# An antibody Fv against the toxin RelE

The starting design was an antibody Fv that sat across the strands of the addiction module toxin RelE, with both chains closing around one of the target's loops. Nothing here was measured: the structures and the effects on binding were all computed.

Target: MLDIVQTPAFVKNYKKLQKKHYDVLKLKTVITHIVNRDEDILKTRYSDHALTGNWRGYRELHIEKNWLLVYIIIDKELTLVLIRTGSHDDIFKRNNHWQLF

Starting design: VH: EVQLLESGGGLVQPGGSLRLSCAASGFTSSNYLDSWVRQAPGKGLEWVSSINSRRGNTYYADSVKGRFTISRDNSKNTLYLQMNSLRAEDTAVYYCARHEALKLDEEHSMNVWGQGTTVTVSS VL: QAVLTQPASLSASPGASASLTCTLRSGISVGAEIVYWYQQKPGSPPQYLLRYFSDELKQQGSGVPSRFSGSKDASANAGILLISGLQSEDEADYYCMIDPPDDSVFGGGTKLTVL

This is the structural model for those sequences.
Amino acid sequence: MLDIVQTPAFVKNYKKLQKKHYDVLKLKTVITHIVNRDEDILKTRYSDHALTGNWRGYRELHIEKNWLLVYIIIDKELTLVLIRTGSHDDIFKRNNHWQLF
Amino acid sequence: EVQLLESGGGLVQPGGSLRLSCAASGFTSSNYLDSWVRQAPGKGLEWVSSINSRRGNTYYADSVKGRFTISRDNSKNTLYLQMNSLRAEDTAVYYCARHEALKLDEEHSMNVWGQGTTVTVSS
Amino acid sequence: QAVLTQPASLSASPGASASLTCTLRSGISVGAEIVYWYQQKPGSPPQYLLRYFSDELKQQGSGVPSRFSGSKDASANAGILLISGLQSEDEADYYCMIDPPDDSVFGGGTKLTVL
Repeated sequence: MLDIVQTPAFVKNYKKLQKKHYDVLKLKTVITHIVNRDEDILKTRYSDHALTGNWRGYRELHIEKNWLLVYIIIDKELTLVLIRTGSHDDIFKRNNHWQLF
Repeated sequence: EVQLLESGGGLVQPGGSLRLSCAASGFTSSNYLDSWVRQAPGKGLEWVSSINSRRGNTYYADSVKGRFTISRDNSKNTLYLQMNSLRAEDTAVYYCARHEALKLDEEHSMNVWGQGTTVTVSS
Repeated sequence: QAVLTQPASLSASPGASASLTCTLRSGISVGAEIVYWYQQKPGSPPQYLLRYFSDELKQQGSGVPSRFSGSKDASANAGILLISGLQSEDEADYYCMIDPPDDSVFGGGTKLTVL
């Protein structure tokens, strides 16, 4: 069982999705697959993969074509950290300041 | 308030065995990583072994694999290191350390070390 | 070569800043690692200072002053411990560590002298 930790940015992203009437049950479903380590489903249905470049160390999957989830698992601490969710542009273009801190 | 206290060190001949203990008190978290870290005289820190509190996954440095076994007794809140086939290069102060799982608030950030117990492997 | 490389010694003046580096060998990217920092004074066990993965994934040790901070230099493939406002009690040995999936590795340590 993984403990789930949400960053302040993720919480802000989640609230934005709710206001835009996204089906947040799809996000909860994907999080359940991550917690259960359903690797085949994550890879084949959600295109789960490791990020590169300035996002190295993070993982990304697609809940929908333009709805992403960025996360990391700290395996030895059994902890899932939810980093970002939203459109590709909202995550990568506006959040490029991750690389500046 | 929180404490780790090592015991079981001593003088032993090469090829001998020792069992180290680390008693933990005052901790409230249920998800943590316990480790043994050693320091030879005049040298730096060397990680030896770790165990996760929840699943009990164990991890070992290559230098000790097959000779050392980490374990926990949750009923006694005690961490152990069974050291077999001891060699002169195992001579060190052995520390236990507890590393609580990440939380993004302030009250769970307890990462503490014991005072150490000395192991000397000598003919 | 060594997985983590730290300079053996560093000197800095009281009130100044010290930037302690922890360079990962080729093949291990600092961007993918949580970098841990520890302080050890003579005759004492190490003390946890902080860990750093990113500005949103970091953790200060209990009681560790905010003048201690972590960062990364991706171009140098290095973790950084910044100590600002140096005080005489900051004179100590400093170790970095990373925690890859199968093991943990310490650097060789840096002796910081405050002159």

Numbering is sequential along each chain, rather than by an antibody scheme. Antibody residues are marked heavy or light, and unmarked residues belong to RelE.

K76, in that loop, lay among heavy L33, heavy Y59 and CDR-L3. On one side, heavy N31 and heavy R54 held D3. On the other, heavy L102, light I34, light F53 and light L57 covered a hydrophobic patch formed by I72, I74 and V81.

## CDR-H3 and the hydrophobic patch

The first design was heavy E100->T + heavy L102->F. The glutamate had only grazed E77, while the leucine had rested on I74 and hydrogen-bonded to E77 through its backbone. Predicted affinity increased, and this became the parent, the design on which further mutations were made. The phenylalanine kept both contacts and also reached V81, while the threonine still only grazed E77. Wider hydrophobic coverage or one less acid near E77 could have been responsible.

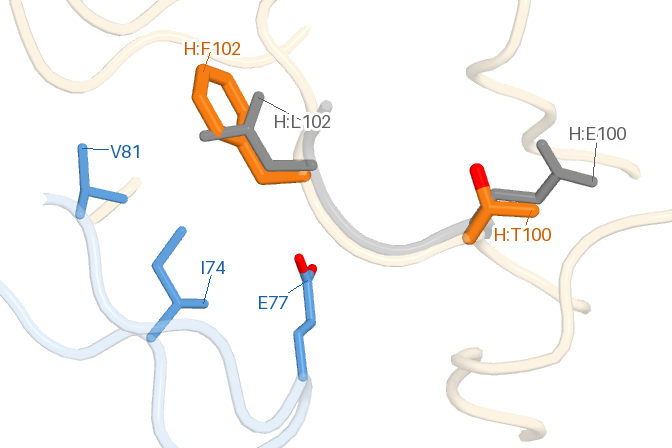
Heavy E100->T + heavy L102->F near I74, E77 and V81, with old side chains gray, new ones orange and target residues blue. Dashes in these pictures mark polar contacts in a single prediction; the discussion ignores those that don't recur across predictions.

## Around K76, E77 and D3

Heavy L33->Y + heavy Y59->E replaced the CDR-H1 and CDR-H2 side chains that lay against K76. Predicted affinity was far lower, and the Fv could not be placed reliably. Crowding by the new tyrosine or loss of the old one may have disrupted the lysine's surroundings.

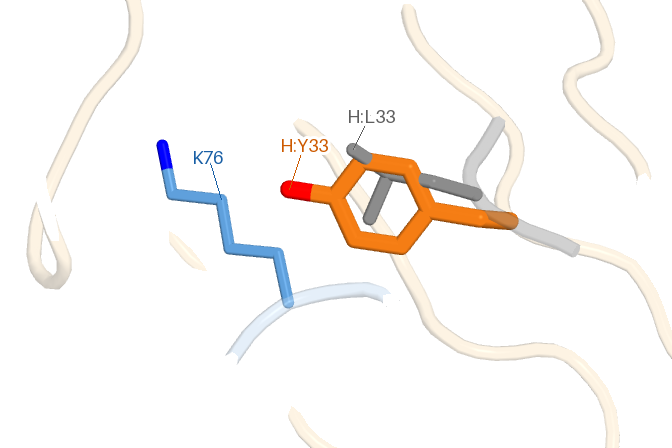
Heavy L33->Y beside K76, with the variant laid onto the parent's pose.

Next came heavy N57->M + light P101->Q. The CDR-H2 asparagine had no stable contact, and the CDR-L3 proline just brushed K76. This design was predicted to bind worse. The glutamine hydrogen-bonded to E77, which the methionine scarcely reached, but the Fv shifted. Losing the heavy R54 salt bridge to D3 and the heavy N31 bond to the E77 backbone may have outweighed the gains.

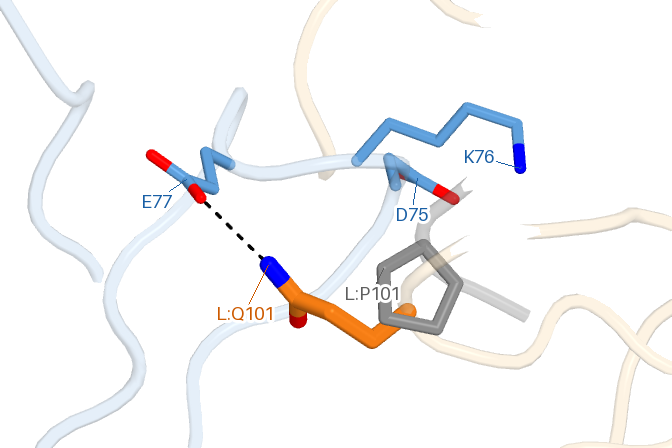
Light P101->Q with D75, K76 and E77.

In CDR-H1, heavy N31->Y replaced an amide that hydrogen-bonded to both D3 and the E77 backbone. The modelled interaction got much weaker, and no dependable pose emerged. A bulky ring probably could not reproduce that short polar bridge.

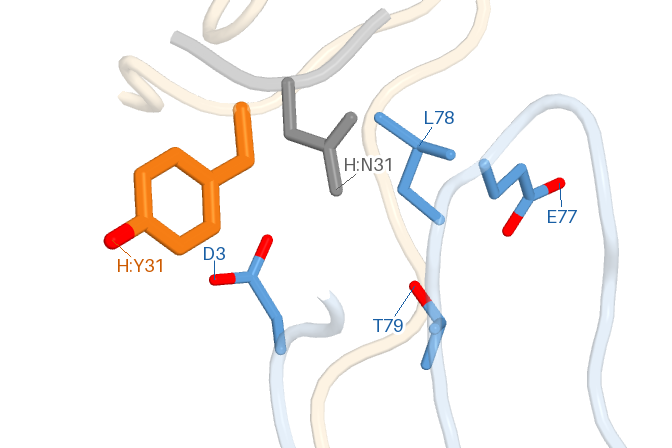
Heavy N31->Y among D3, E77, L78 and T79.

Light F53->S + light P100->E changed a CDR-L2 ring that covered G57, Y58 and I72, and a CDR-L3 proline whose backbone bonded to K76. Predicted affinity decreased. The serine hydrogen-bonded to Y58 and the glutamate kept the backbone bond, but the ring's packing and the light D99 salt bridge to K76 were gone. Either loss could have mattered.

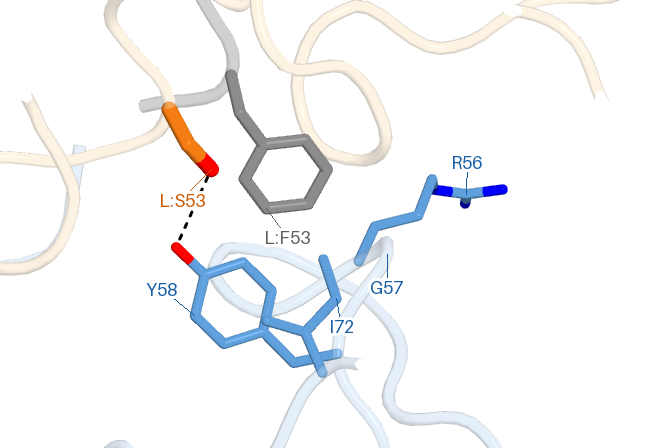
Light F53->S with R56, G57, Y58 and I72.

Heavy R54->Y, in CDR-H2, exchanged the arginine that paired with D3 and leaned on L78. Predicted affinity was lower. The tyrosine lay against M1 instead, and heavy N52 and heavy R55 also left L78. New contacts nearby apparently did not make up for the salt bridge and packing.

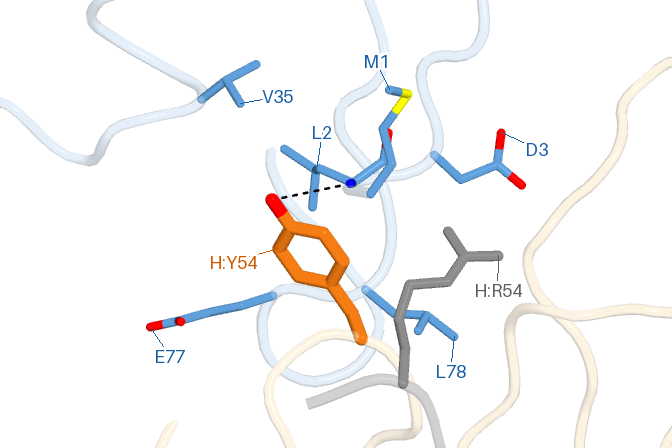
Heavy R54->Y near M1, D3 and L78.

Heavy Y59->D altered just the ring flanking K76. The design was predicted to bind far worse and had no trustworthy pose. Both designs with an acid here fared badly, suggesting that the lysine needed a surface to lie against more than another negative charge.

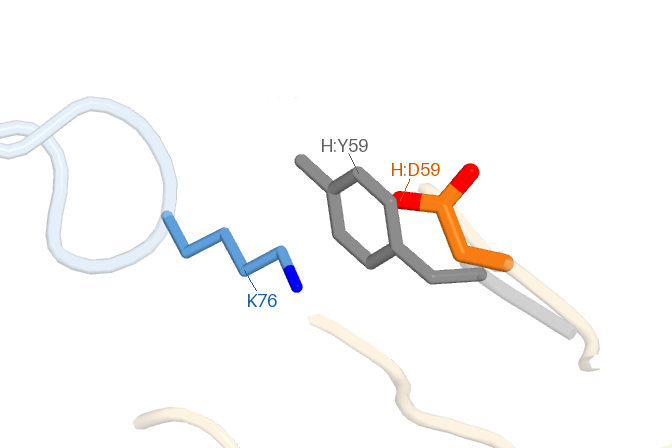
Heavy Y59->D beside K76, with the variant laid onto the parent's pose.

Light D99->E lengthened the CDR-L3 acid that packed against K76 and formed a salt bridge with it. The modelled interaction got weaker. The glutamate still touched K76, but the bridge was gone and its charge lay close to E77, where it was probably repelled.

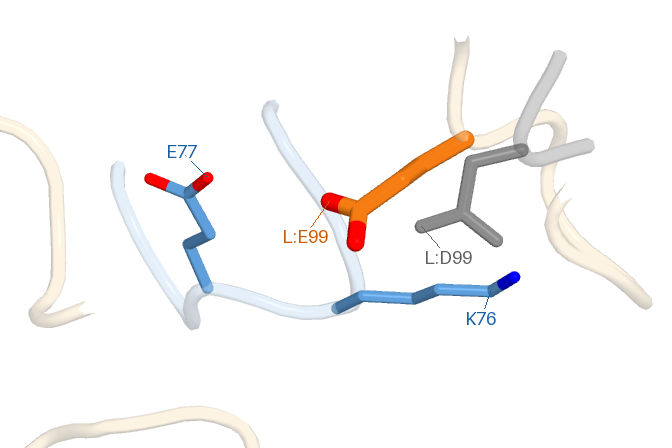
Light D99->E with K76 and E77.

Heavy N57->Y put a ring where the asparagine had no lasting partner. Predicted affinity decreased. The tyrosine only skimmed L78, seemingly too little return for heavy R54 leaving L78 and light Y36 losing a hydrogen bond to E77.

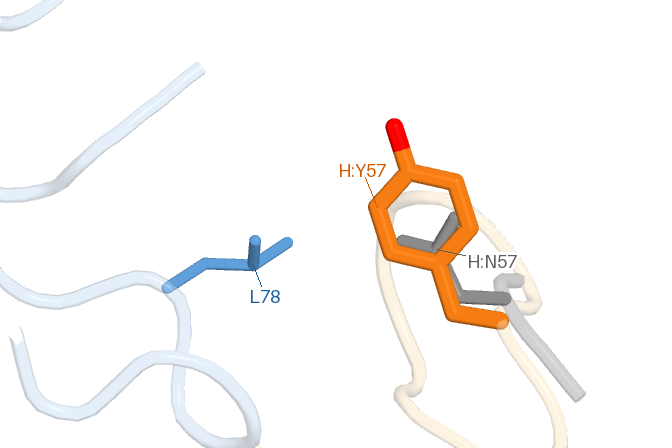
Heavy N57->Y beside L78.

Light P101->Q, at the proline that brushed K76, was then made alone. It was predicted to bind worse. The glutamine touched K76 just as faintly, so the contacts offered no explanation; the proline may have helped shape the loop.

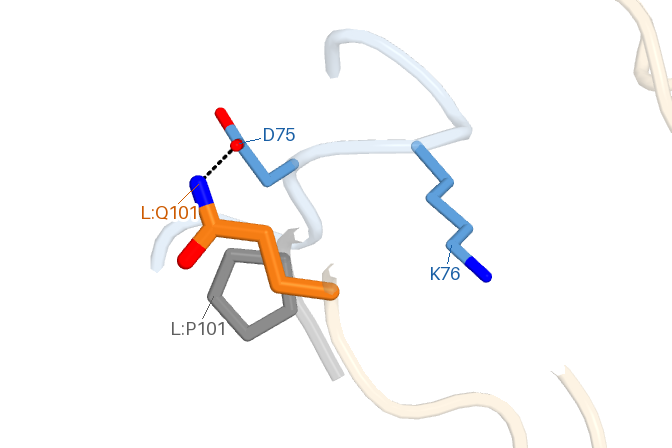
Light P101->Q near D75 and K76.

## The D75 edge and the strand beneath CDR-H3

In CDR-L1, light I34->T put a smaller, polar side chain where isoleucine had rested on I74. Predicted affinity was higher, and this design became the parent. The threonine hydrogen-bonded to D75 and the Fv shifted. Heavy R55 formed a salt bridge with E77, heavy N31 traded its E77 backbone bond for packing on L78, and heavy N52 and heavy R54 left L78. The benefit may have come from this reseating as well as from the threonine's bond.

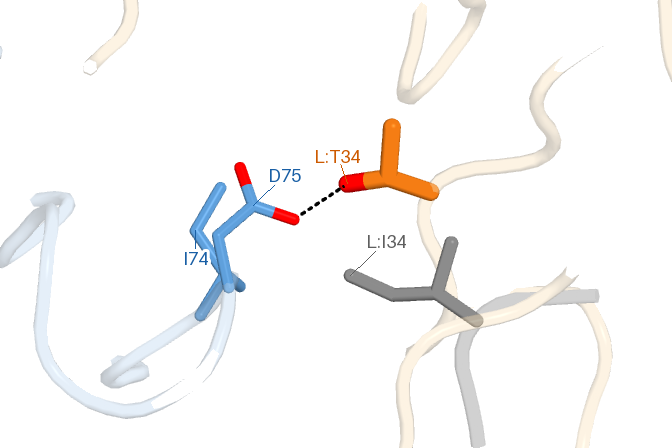
Light I34->T with I74 and D75.

Heavy A101->P changed a CDR-H3 alanine that now nestled against D3 and L78. Predicted affinity decreased sharply. The proline lay on E77 instead, the pose moved, and heavy N31 lost its hold on L78 and its packing against D3. Proline's rigid ring probably did not fit where the methyl group had.

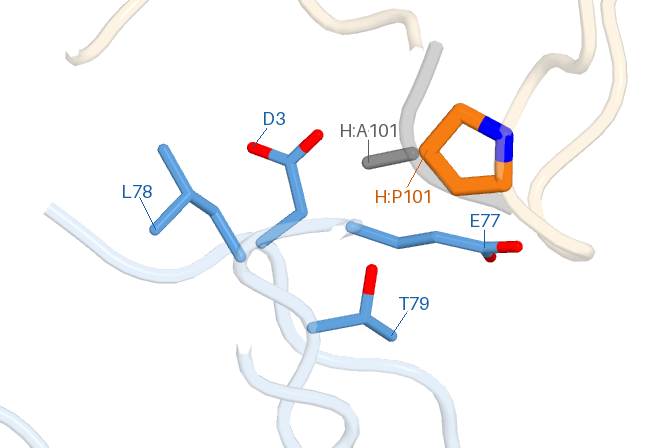
Heavy A101->P among D3, E77, L78 and T79.

Heavy A101->L + light P101->E enlarged the same alanine and replaced the proline at the fringe of K76. The modelled interaction got far weaker, leaving no reliable placement. A tight space around heavy A101 would fit both substitutions there, although the light-chain mutation could also have been responsible.

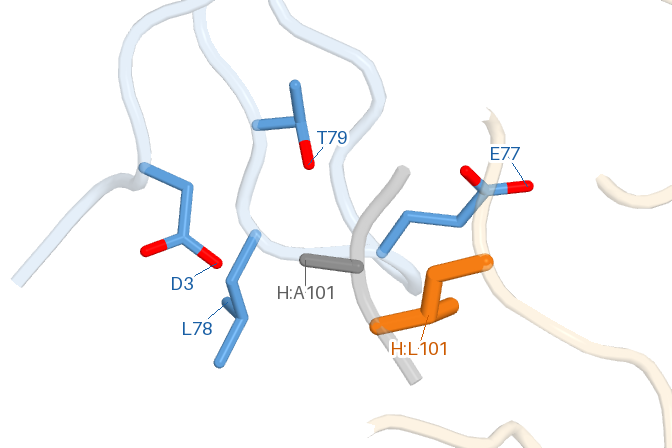
Heavy A101->L with D3, E77, L78 and T79.

Heavy T100->L + light F53->G changed a threonine that grazed L78 and the ring now lying on I72 and I74. Predicted affinity was lower. The leucine hardly reached E77, the glycine made no stable contact, and the pose slid, taking heavy R55 off E77. Losing the ring was a plausible cause, though it was never tested alone.

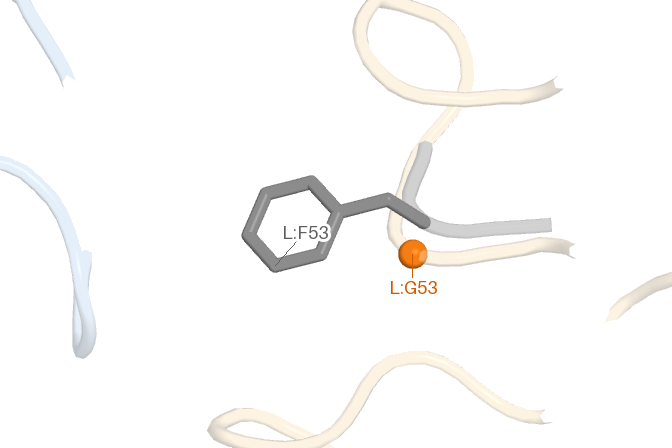
Light F53->G, with the parent laid onto the variant's pose.

Light D99->S removed the acid that, in this parent, paired with K76 but also sat close to D75. The design was predicted to bind better and became the parent. The serine hydrogen-bonded to K76 and light E56 gained contact with F101, although light T34 lost its D75 bond and light F53 left I74. Taken with the glutamate result, this suggested that a neutral partner suited a lysine flanked by two acids.

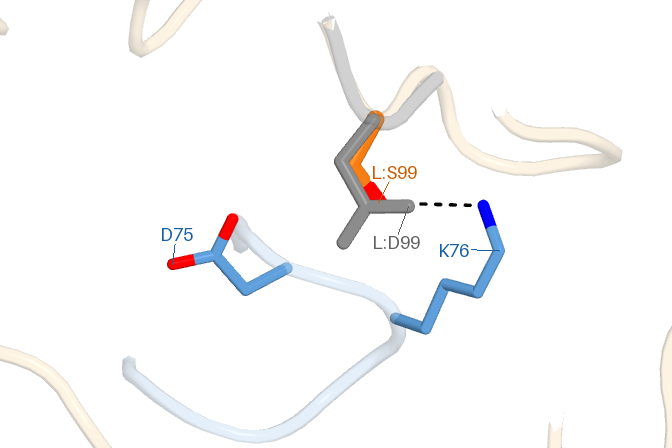
Light D99->S with D75 and K76.

Heavy S29->F + heavy T100->E changed a CDR-H1 serine with no stable contact and restored the original glutamate where threonine grazed L78. Predicted affinity decreased. The phenylalanine found no partner, the glutamate just brushed E77, and the pose shifted, with heavy R55 no longer packed against R37 and E77. Repulsion from E77 was a possible cause, but the two mutations were not separated.

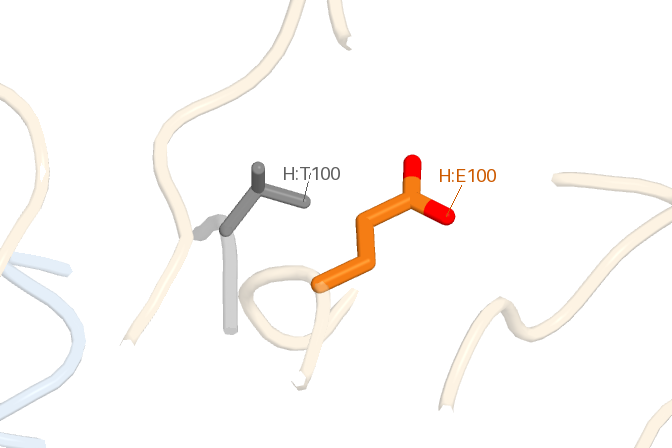
Heavy T100->E in close-up.

## The whole interface

The best design carried heavy E100->T + heavy L102->F + light I34->T + light D99->S, and its predicted affinity was far higher than that of the start.

Final design: VH: EVQLLESGGGLVQPGGSLRLSCAASGFTSSNYLDSWVRQAPGKGLEWVSSINSRRGNTYYADSVKGRFTISRDNSKNTLYLQMNSLRAEDTAVYYCARHTAFKLDEEHSMNVWGQGTTVTVSS VL: QAVLTQPASLSASPGASASLTCTLRSGISVGAETVYWYQQKPGSPPQYLLRYFSDELKQQGSGVPSRFSGSKDASANAGILLISGLQSEDEADYYCMISPPDDSVFGGGTKLTVL

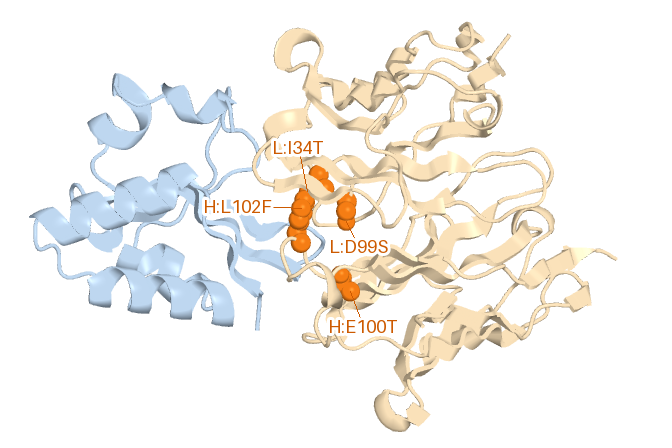
The final complex, with RelE pale blue, the Fv pale orange and the side chains that differ from the start as orange spheres.

The predictions favored enclosing K76 with packing and neutral hydrogen bonds. Heavy L33 and heavy Y59 formed the walls, while light S99, light S104 and the backbones of light P100 and light D103 supplied the bonds. The hydrophobic patch suited large nonpolar side chains: heavy F102 on I74, light F53 on I72 and F101, and light L57 on V81. Near D75, the small polar light T34 was preferred to isoleucine, even though its hydrogen bond did not persist.

Around D3 and L78, the models favored the compact heavy N31 and heavy A101, with heavy R54 and heavy R55 pairing with D3 and E77 respectively. They argued against bulk at those compact positions, against an acid at light 99 or heavy 59, and against replacing light P101. Designs that added large hydrophobic side chains at loosely engaged positions, such as heavy 29, heavy 57 and heavy 100, were all predicted to bind worse.